Designing a minibinder against a DUF503 domain-containing protein

The target is a DUF503 domain-containing protein from a Chloroflexota bacterium, and the binder is a small helical protein of 94 residues.

Target sequence: MPIGVLTLHLHLDWSTSLKDKRRAIRPLIQRLQREFNISVAEMDYLDDPRQALIACAHISNDANHTHRTLTKVARWVETHWGDGYIADERIELL
Starting binder sequence: MSPEEVFEKYAEFLEEKAAKGEMPTPEELRELIESGGLNIKELEKLLNLALGALKAMANAGVSENDYYYKVMENFIAAIVIVLLKQIIEERKSQ

Predicted starting complex, target first:
Amino acid sequence: MPIGVLTLHLHLDWSTSLKDKRRAIRPLIQRLQREFNISVAEMDYLDDPRQALIACAHISNDANHTHRTLTKVARWVETHWGDGYIADERIELL
Amino acid sequence: MSPEEVFEKYAEFLEEKAAKGEMPTPEELRELIESGGLNIKELEKLLNLALGALKAMANAGVSENDYYYKVMENFIAAIVIVLLKQIIEERKSQ
């Protein structure tokens, strides 16, 4: 059973407080979970207002489908999230 | 709690949602898993139990579009996210 994890390292260079970051990151996480029916959470840099590491998990019976879904998630973030940018992205199949 | 008890709570929660015609959200599934207070080894066991259940559904001919099949996929994704969070947290406490 293919399990895929997309990791996104996000930068919010404008953000000067954890409150600023939360206002940008929380809606992003909620939107991704609804749009793609995936589980998403912040993994690291919790104390840093200018960056976040988020992980998205997707399971299916087809590794290519999982990879395509996670690729779509990354491109969706790139085109629809206006509060920052992706500094690094990685897809792993478990 | 034990991984088996968390899995039983999942089954109970799922039946409540199904009776209302609702789909569990990623947040609800992660909160249920986290409520069990499982360590990394126990989360790995929970993951294996859920993967086994999904495989049993597939072997019995349950469609991947079936409600119970899709919720199990979402549960597995949530377990992966909780497991990754806990692995990262343990690295920070060392």

Every structure and every effect on binding described here is computed, and none has been tested at the bench.

The first design joins two edits on the binder's helix 4, E73L/I81M. In the parent sequence, which here is the starting binder, Glu73 lies against the target's Ile59, while Ile81 touches Ser39, Met43, Ala55, Cys56 and Ala57. The affinity of the E73L/I81M variant, set against the parent sequence, is predicted to come out far behind. Leu73 still touches Ile59, and Met81 keeps all its old neighbors while adding Val40 and Ala41, so the local contacts don't explain the drop. A possible reason is that long, flexible methionine fills this site less well than compact isoleucine. The parent sequence stays as it was.

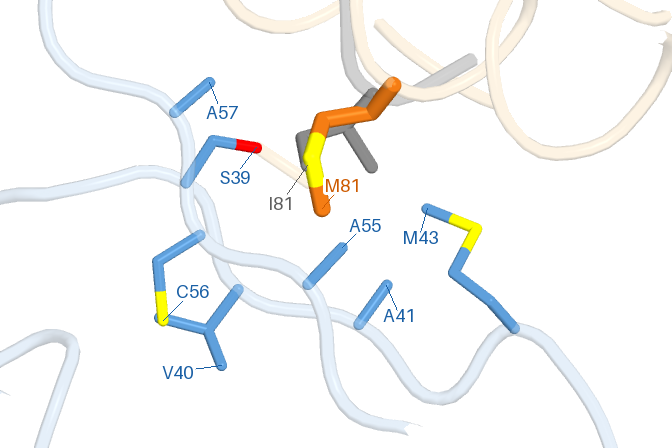
Close-up of I81M, with the old side chain in gray, the new one in orange and the target's Ser39, Val40, Ala41, Met43, Ala55, Cys56 and Ala57 in blue. Each close-up shows one of several predicted models, with close polar atoms joined by dashes; a bond that most other predictions lack is treated as absent in the text.

Next comes N74K/A78L, also on helix 4. Asn74 hydrogen-bonds to the target's Asn37, and Ala78 only grazes Ser39. Seemingly, the N74K/A78L variant's predicted affinity for the target is much lower than that of the parent sequence. Lys74 keeps the hydrogen bond to Asn37, and Leu78 now sits firmly against Ser39. Over on helix 2, however, the binder's Arg30 loses its hydrogen bonds to Gln33, to Ser39 and to the backbone of Val40. Leucine is much bulkier than alanine, and that added bulk may be what disturbs Arg30. The edits are dropped.

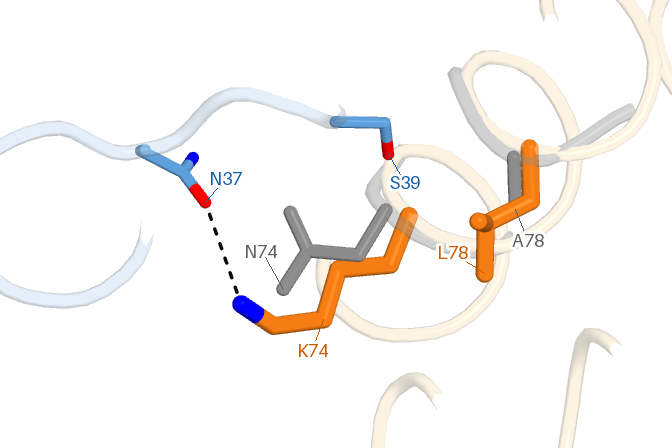
Close-up of N74K and A78L, with the target's Asn37 and Ser39.

The third design, E27D/E73Q, changes two acidic residues. Glu27, on helix 2, hydrogen-bonds to the target's Gln33, and Glu73 rests on Ile59. Variant E27D/E73Q is annotated as affinity-enhancing, a plain predicted gain. Asp27 now hydrogen-bonds to both Gln30 and Gln33 of the target, while Gln73 stays on Ile59. Nearby, the binder's Tyr69 picks up a hydrogen bond and packing contact with Asn61, though Leu51 lets go of Ile3. The second glutamine partner for Asp27 is a likely contributor, but the two edits came together. Both are carried forward into a new parent sequence.

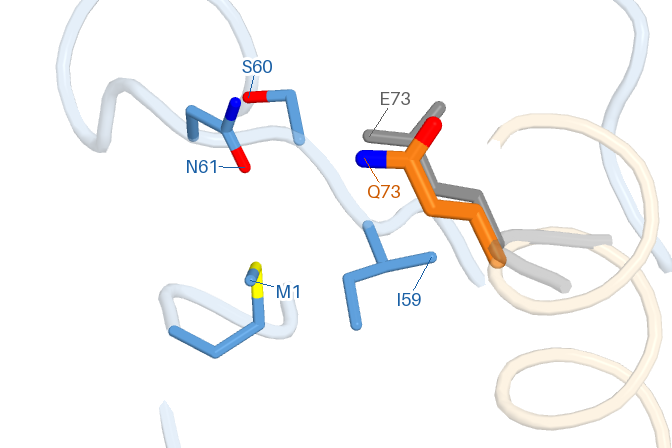
Close-up of E73Q, with the target's Met1, Ile59, Ser60 and Asn61.

D27N/V80S follows. Asp27 has its hydrogen bonds to Gln30 and Gln33, and Val80, on helix 4, nestles against the target's Ile3 and Ala57. Our model estimated that D27N/V80S strongly diminished binding. Asn27 does little more than brush Gln33, and Ser80 has only a faint touch on Ile3 and none on Ala57. Leu84 also loses Val5, although Ile76 gains Ile3. Serine is smaller and more polar than valine, a probable handicap beside nonpolar Ile3 and Ala57, but the loss of Asp27 can't be separated from it. The parent sequence is unchanged.

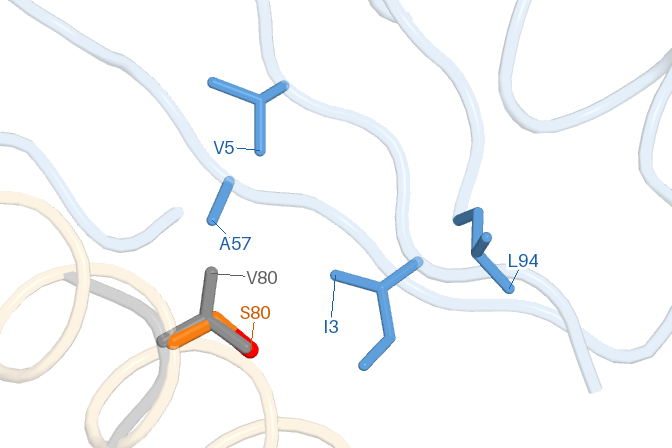
Close-up of V80S, with the target's Ile3, Val5, Ala57 and Leu94.

F7L/Q73E pairs a residue away from the interface with one inside it. Phe7, on helix 1, has no lasting contact with the target, and Gln73 rests on Ile59. The affinity of the F7L/Q73E variant, set against the parent sequence, is predicted to come out about even. Leu7 still reaches nothing on the target, and Glu73 stays on Ile59. Tyr69 loses its packing against Asn61 but keeps the hydrogen bond. Glutamine and glutamate are nearly the same size, which may be why the swap changes so little. Neither edit is kept.

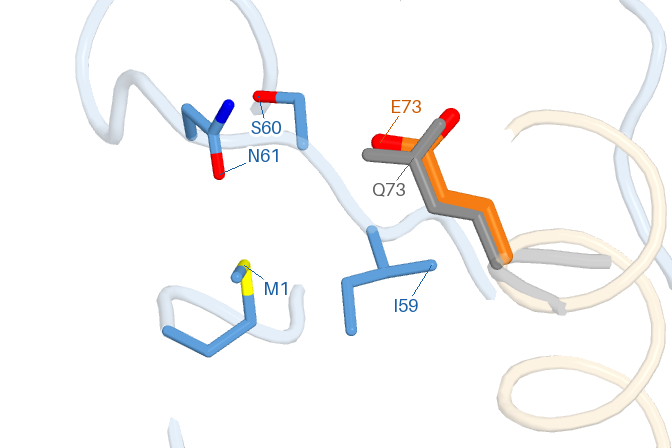
Close-up of Q73E, with the target's Met1, Ile59, Ser60 and Asn61.

D27V/Y69Q alters two residues that both hydrogen-bond to the target: Asp27 to Gln30 and Gln33, and Tyr69 to Asn61, which it also packs against. Seemingly, the D27V/Y69Q variant's predicted affinity is far lower than that of the parent sequence. Neither new side chain holds a steady contact, and the binder's Asn74 also loses its hydrogen bond to Asn37. Valine can't form side-chain hydrogen bonds, so it probably suits the two target glutamines poorly. How much Y69Q adds to the loss is unclear. The parent sequence remains.

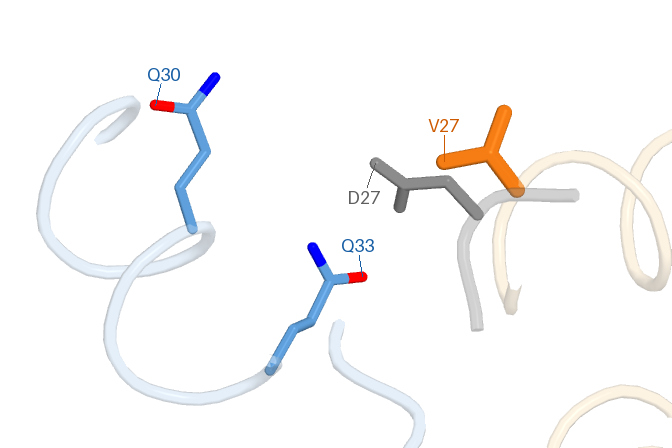
Close-up of D27V, with the target's Gln30 and Gln33.

P26R/D27E/Q73E makes three edits. In the parent sequence, Pro26 on helix 2 packs against the target's Gln33, Ile38 and Ser39, Asp27 hydrogen-bonds to Gln30 and Gln33, and Gln73 covers Ile59. Variant P26R/D27E/Q73E is annotated as strongly affinity-lowering, again a prediction. The binder's new Arg26 hydrogen-bonds to Asn37 and to the backbone of Ile38, yet Glu27 has no steady partner and Glu73 merely skims Ile59 and Ser60. Tyr69 also lets go of Asn61. The bonds gained by arginine evidently don't make up for the rest in the model, and the longer acid at position 27 may be part of the cost. All three edits are set aside.

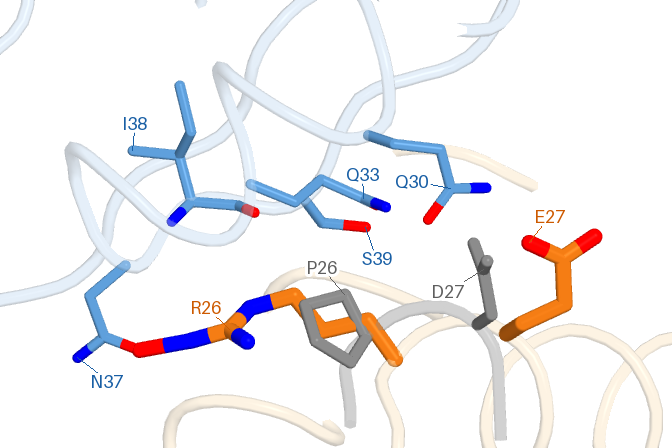
Close-up of P26R and D27E, with the target's Gln30, Gln33, Asn37, Ile38 and Ser39.

D27T/V80I returns to two positions already seen. Asp27 bonds to Gln30 and Gln33, and Val80 sits against Ile3 and Ala57. Our model estimated that D27T/V80I greatly diminished binding. Thr27 keeps the hydrogen bond to Gln33 but not the one to Gln30, while Ile80 holds both of Val80's neighbors. Those contacts explain only part of so large a drop. Threonine lacks aspartate's negative charge, which may matter here, though the extra bulk of isoleucine can't be ruled out. The parent sequence carries on.

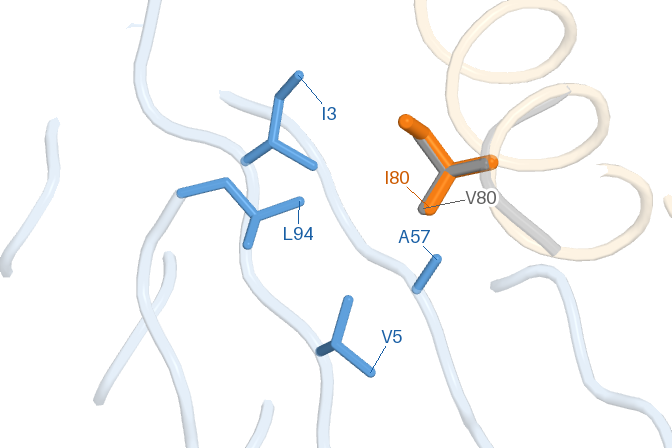
Close-up of V80I, with the target's Ile3, Val5, Ala57 and Leu94.

D27E/E64Q/I81V is another triple. Asp27 bonds to the two glutamines, Glu64 in the loop before helix 4 hydrogen-bonds to and packs against Asn61, and Ile81 touches Ser39, Met43, Ala55, Cys56 and Ala57. The affinity of the D27E/E64Q/I81V variant, set against the parent sequence, is predicted to come out behind. Gln64 preserves both contacts with Asn61. Glu27 only skirts Gln33, and Val81 reaches Ser39, Ala41 and Met43 but no longer Ala55, Cys56 or Ala57. Valine is smaller than isoleucine, which probably accounts for the lost neighbors, if not for the whole drop. None of the edits is adopted.

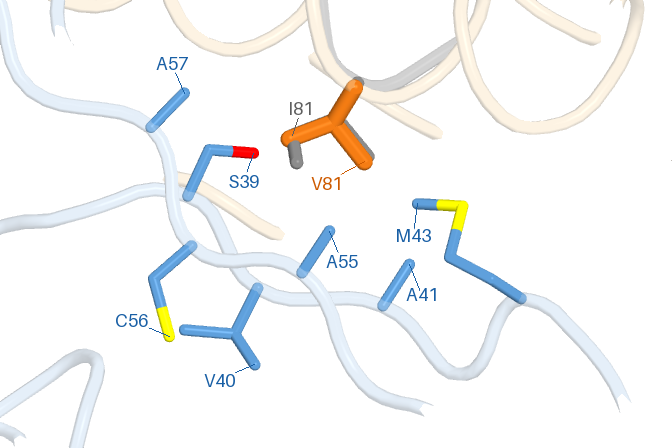
Close-up of I81V, with the target's Ser39, Val40, Ala41, Met43, Ala55, Cys56 and Ala57.

P26D/E89K changes the character of two positions. Pro26 packs against Gln33, Ile38 and Ser39, and Glu89, on helix 4, has no lasting contact with the target. Seemingly, the P26D/E89K variant's predicted affinity for the target is higher than that of the parent sequence. Asp26 hydrogen-bonds to Gln33, Ser39 and the backbone of Val40, still packing against the first two. Lys89 touches nothing steadily. Elsewhere, Leu51 and Ile76 both gain Ile3, while Asp27 gives up Gln30. A polar, charged side chain probably suits this polar patch better than proline, although E89K isn't tested apart. Both edits enter the new parent sequence.

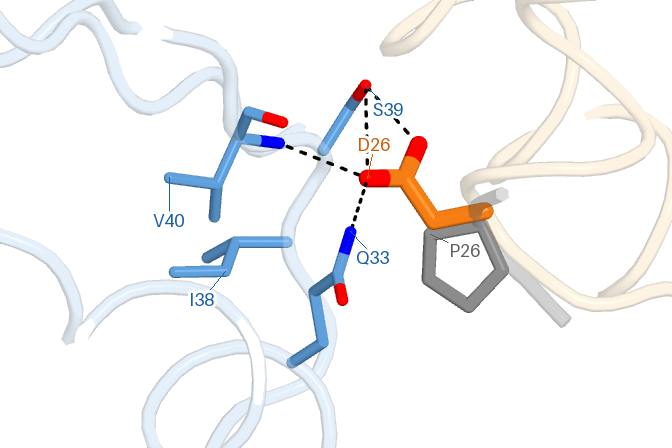
Close-up of P26D, with the target's Gln33, Ile38, Ser39 and Val40.

L54R/I76Y/I81L edits three nonpolar residues. Leu54 on helix 3 covers the target's Met1, Ile76 touches Ile3 and Ile59, and Ile81 lies against Ser39, Ala55, Cys56 and Ala57. Variant L54R/I76Y/I81L is annotated as strongly affinity-lowering by the prediction. The model finds no reliable placement for this binder, so there are no new contacts to interpret. Putting a charged arginine where leucine met Met1 is one plausible problem, but the blame can't be divided among the three. The parent sequence holds.

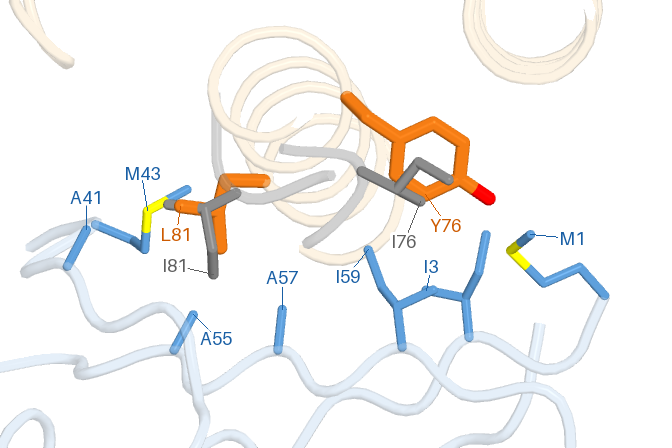
Close-up of I81L and I76Y, with the target's Met1, Ile3, Ala41, Met43, Ala55, Ala57 and Ile59.

E15A/R30Q/N74L spans three helices. Glu15, on helix 1, is clear of the target. Arg30 hydrogen-bonds to the backbone of Val40 and packs against Ala41, and Asn74 hydrogen-bonds to Asn37. Our model estimated that E15A/R30Q/N74L boosted binding, by a plain margin. Gln30 keeps the bond to the backbone of Val40 and adds one to Ser39, while Leu74 trades its hydrogen bond for packing against Asn37 and Ile38. The backbone of the binder's Lys70 now bonds to Asn37, and Gln73 bonds to the backbone of Ile59. Leucine's nonpolar contact with Ile38 may help, but no single edit can claim the gain. All three are carried forward.

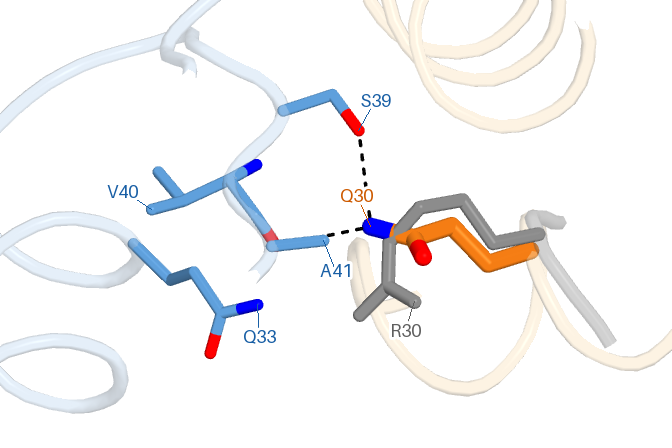
Close-up of R30Q, with the target's Gln33, Ser39, Val40 and Ala41.

L47V/I81Y comes next. Leu47, on helix 3, has a marginal touch on Ile3, and Ile81 contacts Ser39, Met43, Ala55, Cys56 and Ala57. The affinity of the L47V/I81Y variant, set against the parent sequence, is predicted to come out far behind. The binder settles in a different pose, with Val47 more firmly on Ile3 and Tyr81 touching only Ala41 and Met43. Tyrosine is much larger than isoleucine and carries a polar hydroxyl, so it may simply not fit among these neighbors. The parent sequence is retained.

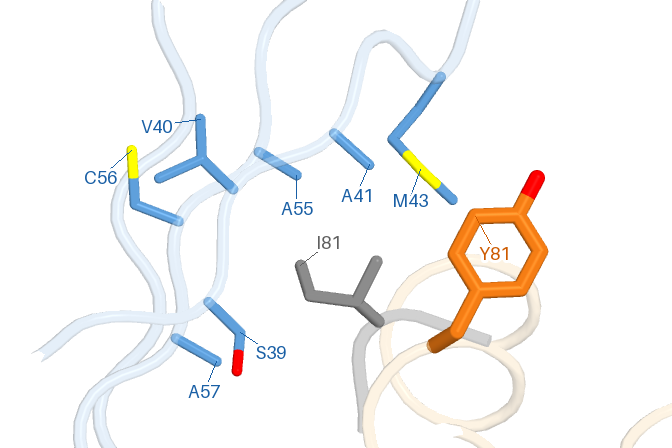
Close-up of I81Y, with the target's Ser39, Val40, Ala41, Met43, Ala55, Cys56 and Ala57.

M23Y/K70S works around the target's Asn37. Met23, in a loop, has no steady contact, and Lys70 hydrogen-bonds to Asn37 through its backbone. Seemingly, the M23Y/K70S variant's predicted affinity is about the same as that of the parent sequence. Tyr23 and Ser70 both make only slight contact with Asn37. Glu64 loses its hydrogen bond to Asn61, and Gln73 its bond to the backbone of Ile59. The contacts don't show why binding should hold steady despite these losses. The edits aren't taken up.

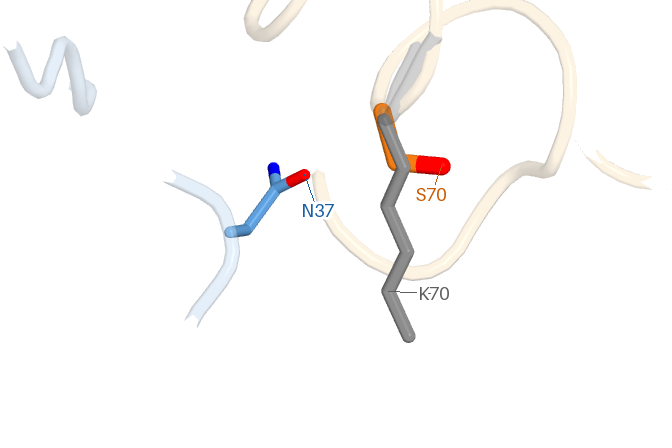
Close-up of K70S, with the target's Asn37.

D26N/L84M tests a near-copy of Asp26, which hydrogen-bonds to Gln33, Ser39 and the backbone of Val40. Its partner edit replaces Leu84, which sits on Val5 and Met43 from helix 4. Variant D26N/L84M is annotated as affinity-lowering, a plain predicted loss. Asn26 keeps its bonds to Ser39 and the Val40 backbone but not to Gln33, and Met84 adds Ala55 to its old neighbors. Asp27 also loses its bond to Gln33. Asparagine is close to aspartate in size but uncharged, so the missing charge may count, with L84M a possible contributor. The parent sequence stands.

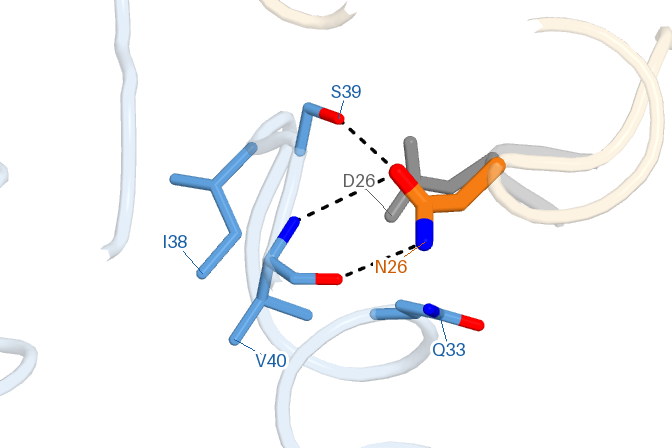
Close-up of D26N, with the target's Gln33, Ile38, Ser39 and Val40.

D26I/L84M keeps the same partner edit and puts a nonpolar residue at 26, in place of the hydrogen bonds to Gln33, Ser39 and the Val40 backbone. Leu84 again starts on Val5 and Met43. Our model estimated that D26I/L84M strongly diminished binding. Ile26 packs against Gln33, Ile38 and Ser39 but makes no hydrogen bonds, and Gln30 loses its own bond to the backbone of Val40. Met84 holds its neighbors. Because L84M is shared with the previous design, the deeper predicted loss points to isoleucine being worse than asparagine here, probably for want of polarity. The parent sequence is kept.

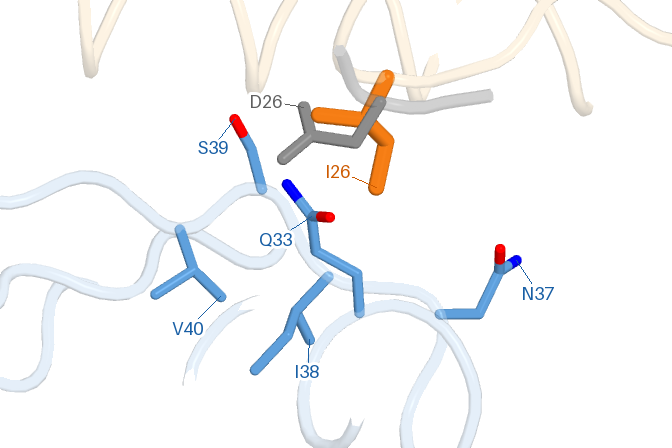
Close-up of D26I, with the target's Gln33, Asn37, Ile38, Ser39 and Val40.

L47V/L54Y edits helix 3 alone. Leu47 grazes Ile3, and Leu54 covers Met1. The affinity of the L47V/L54Y variant, set against the parent sequence, is predicted to come out about even. Val47 behaves like its predecessor. Tyr54 stays on Met1, spreads to Ile59 and Ser60, and hydrogen-bonds to the backbone of Asn61, but Tyr69 loses its own bond to Asn61. These gains and losses may offset each other. The edits are left out.

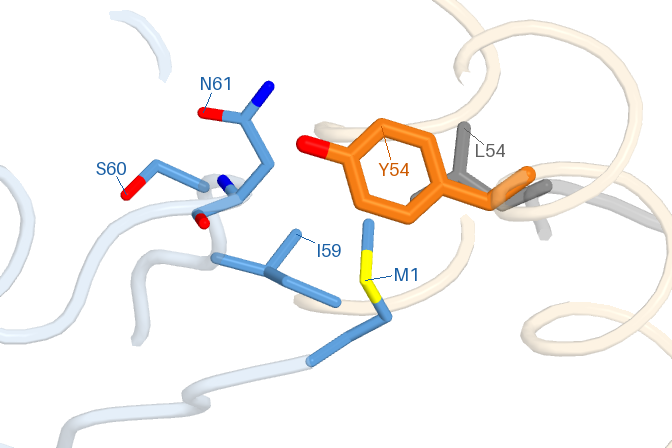
Close-up of L54Y, with the target's Met1, Ile59, Ser60 and Asn61.

M23K/Y69L pairs the idle loop residue Met23 with Tyr69, which hydrogen-bonds to Asn61. Seemingly, the M23K/Y69L variant's predicted affinity is much the same as that of the parent sequence. Lys23 gains a hydrogen bond to Asn37, while Leu69 has no steady contact. Glu64 also loses its bond to Asn61. The new bond may compensate for those lost, so this doesn't prove Tyr69 dispensable. The parent sequence is unchanged.

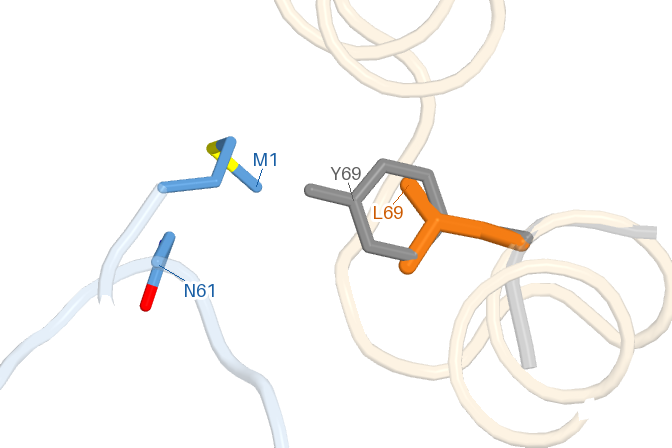
Close-up of Y69L, with the target's Met1 and Asn61.

The overall best is therefore the design that brought in E15A/R30Q/N74L, on top of P26D/E89K and E27D/E73Q. It is predicted to bind far better than the starting binder, and its modeled interface is confident.

Final binder sequence: MSPEEVFEKYAEFLAEKAAKGEMPTDDELQELIESGGLNIKELEKLLNLALGALKAMANAGVSENDYYYKVMQLFIAAIVIVLLKQIIKERKSQ

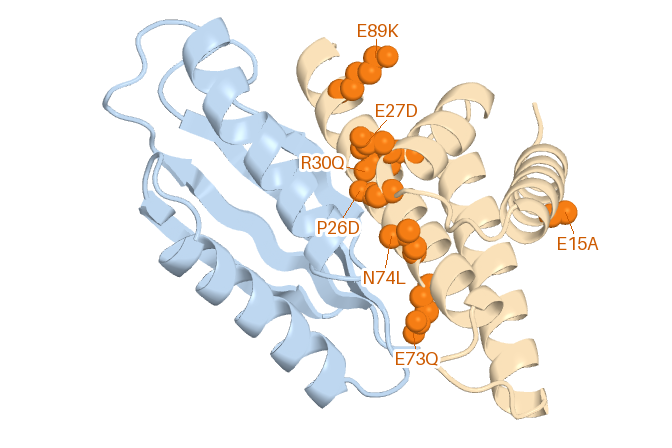
The whole final complex, with the target in pale blue, the binder in pale orange and the side chains that differ from the start as orange spheres.

What does this target seem to want from a binder? On helix 2, the predictions favor short acids. Asp26 bonds to Gln33, Ser39 and the backbone of Val40, and Asp27 bonds to Gln33 and forms a salt bridge with the target's Arg26. Every design that replaced either aspartate is predicted to be weaker, though always alongside other edits. Gln30 completes this polar edge, bonding to Ser39 and the Val40 backbone.

On helix 4, the predictions favor compact nonpolar residues. Ile81 sits at the center, and methionine, valine, leucine and tyrosine there all belong to designs that lose, never as lone edits. Val80, facing Ile3 and Ala57, looks similarly worth keeping, but both of its replacements came with changes to Asp27. Leu84 and Ile88 cover Met43, and Lys92 pairs with the target's Asp44. Leu74 suits Asn37 and Ile38 in the best design.

The rim looks more forgiving. Position 73 accepts glutamine or glutamate, and position 54 accepts leucine or tyrosine over Met1, while arginine there appears only in a failed combination. Changes at 23, 69 and 70 can be neutral in some pairings. The predictions advise against trading the helix 2 acids for nonpolar residues, resizing Ile81, or counting contacts alone, since several designs gain contacts and still fall behind.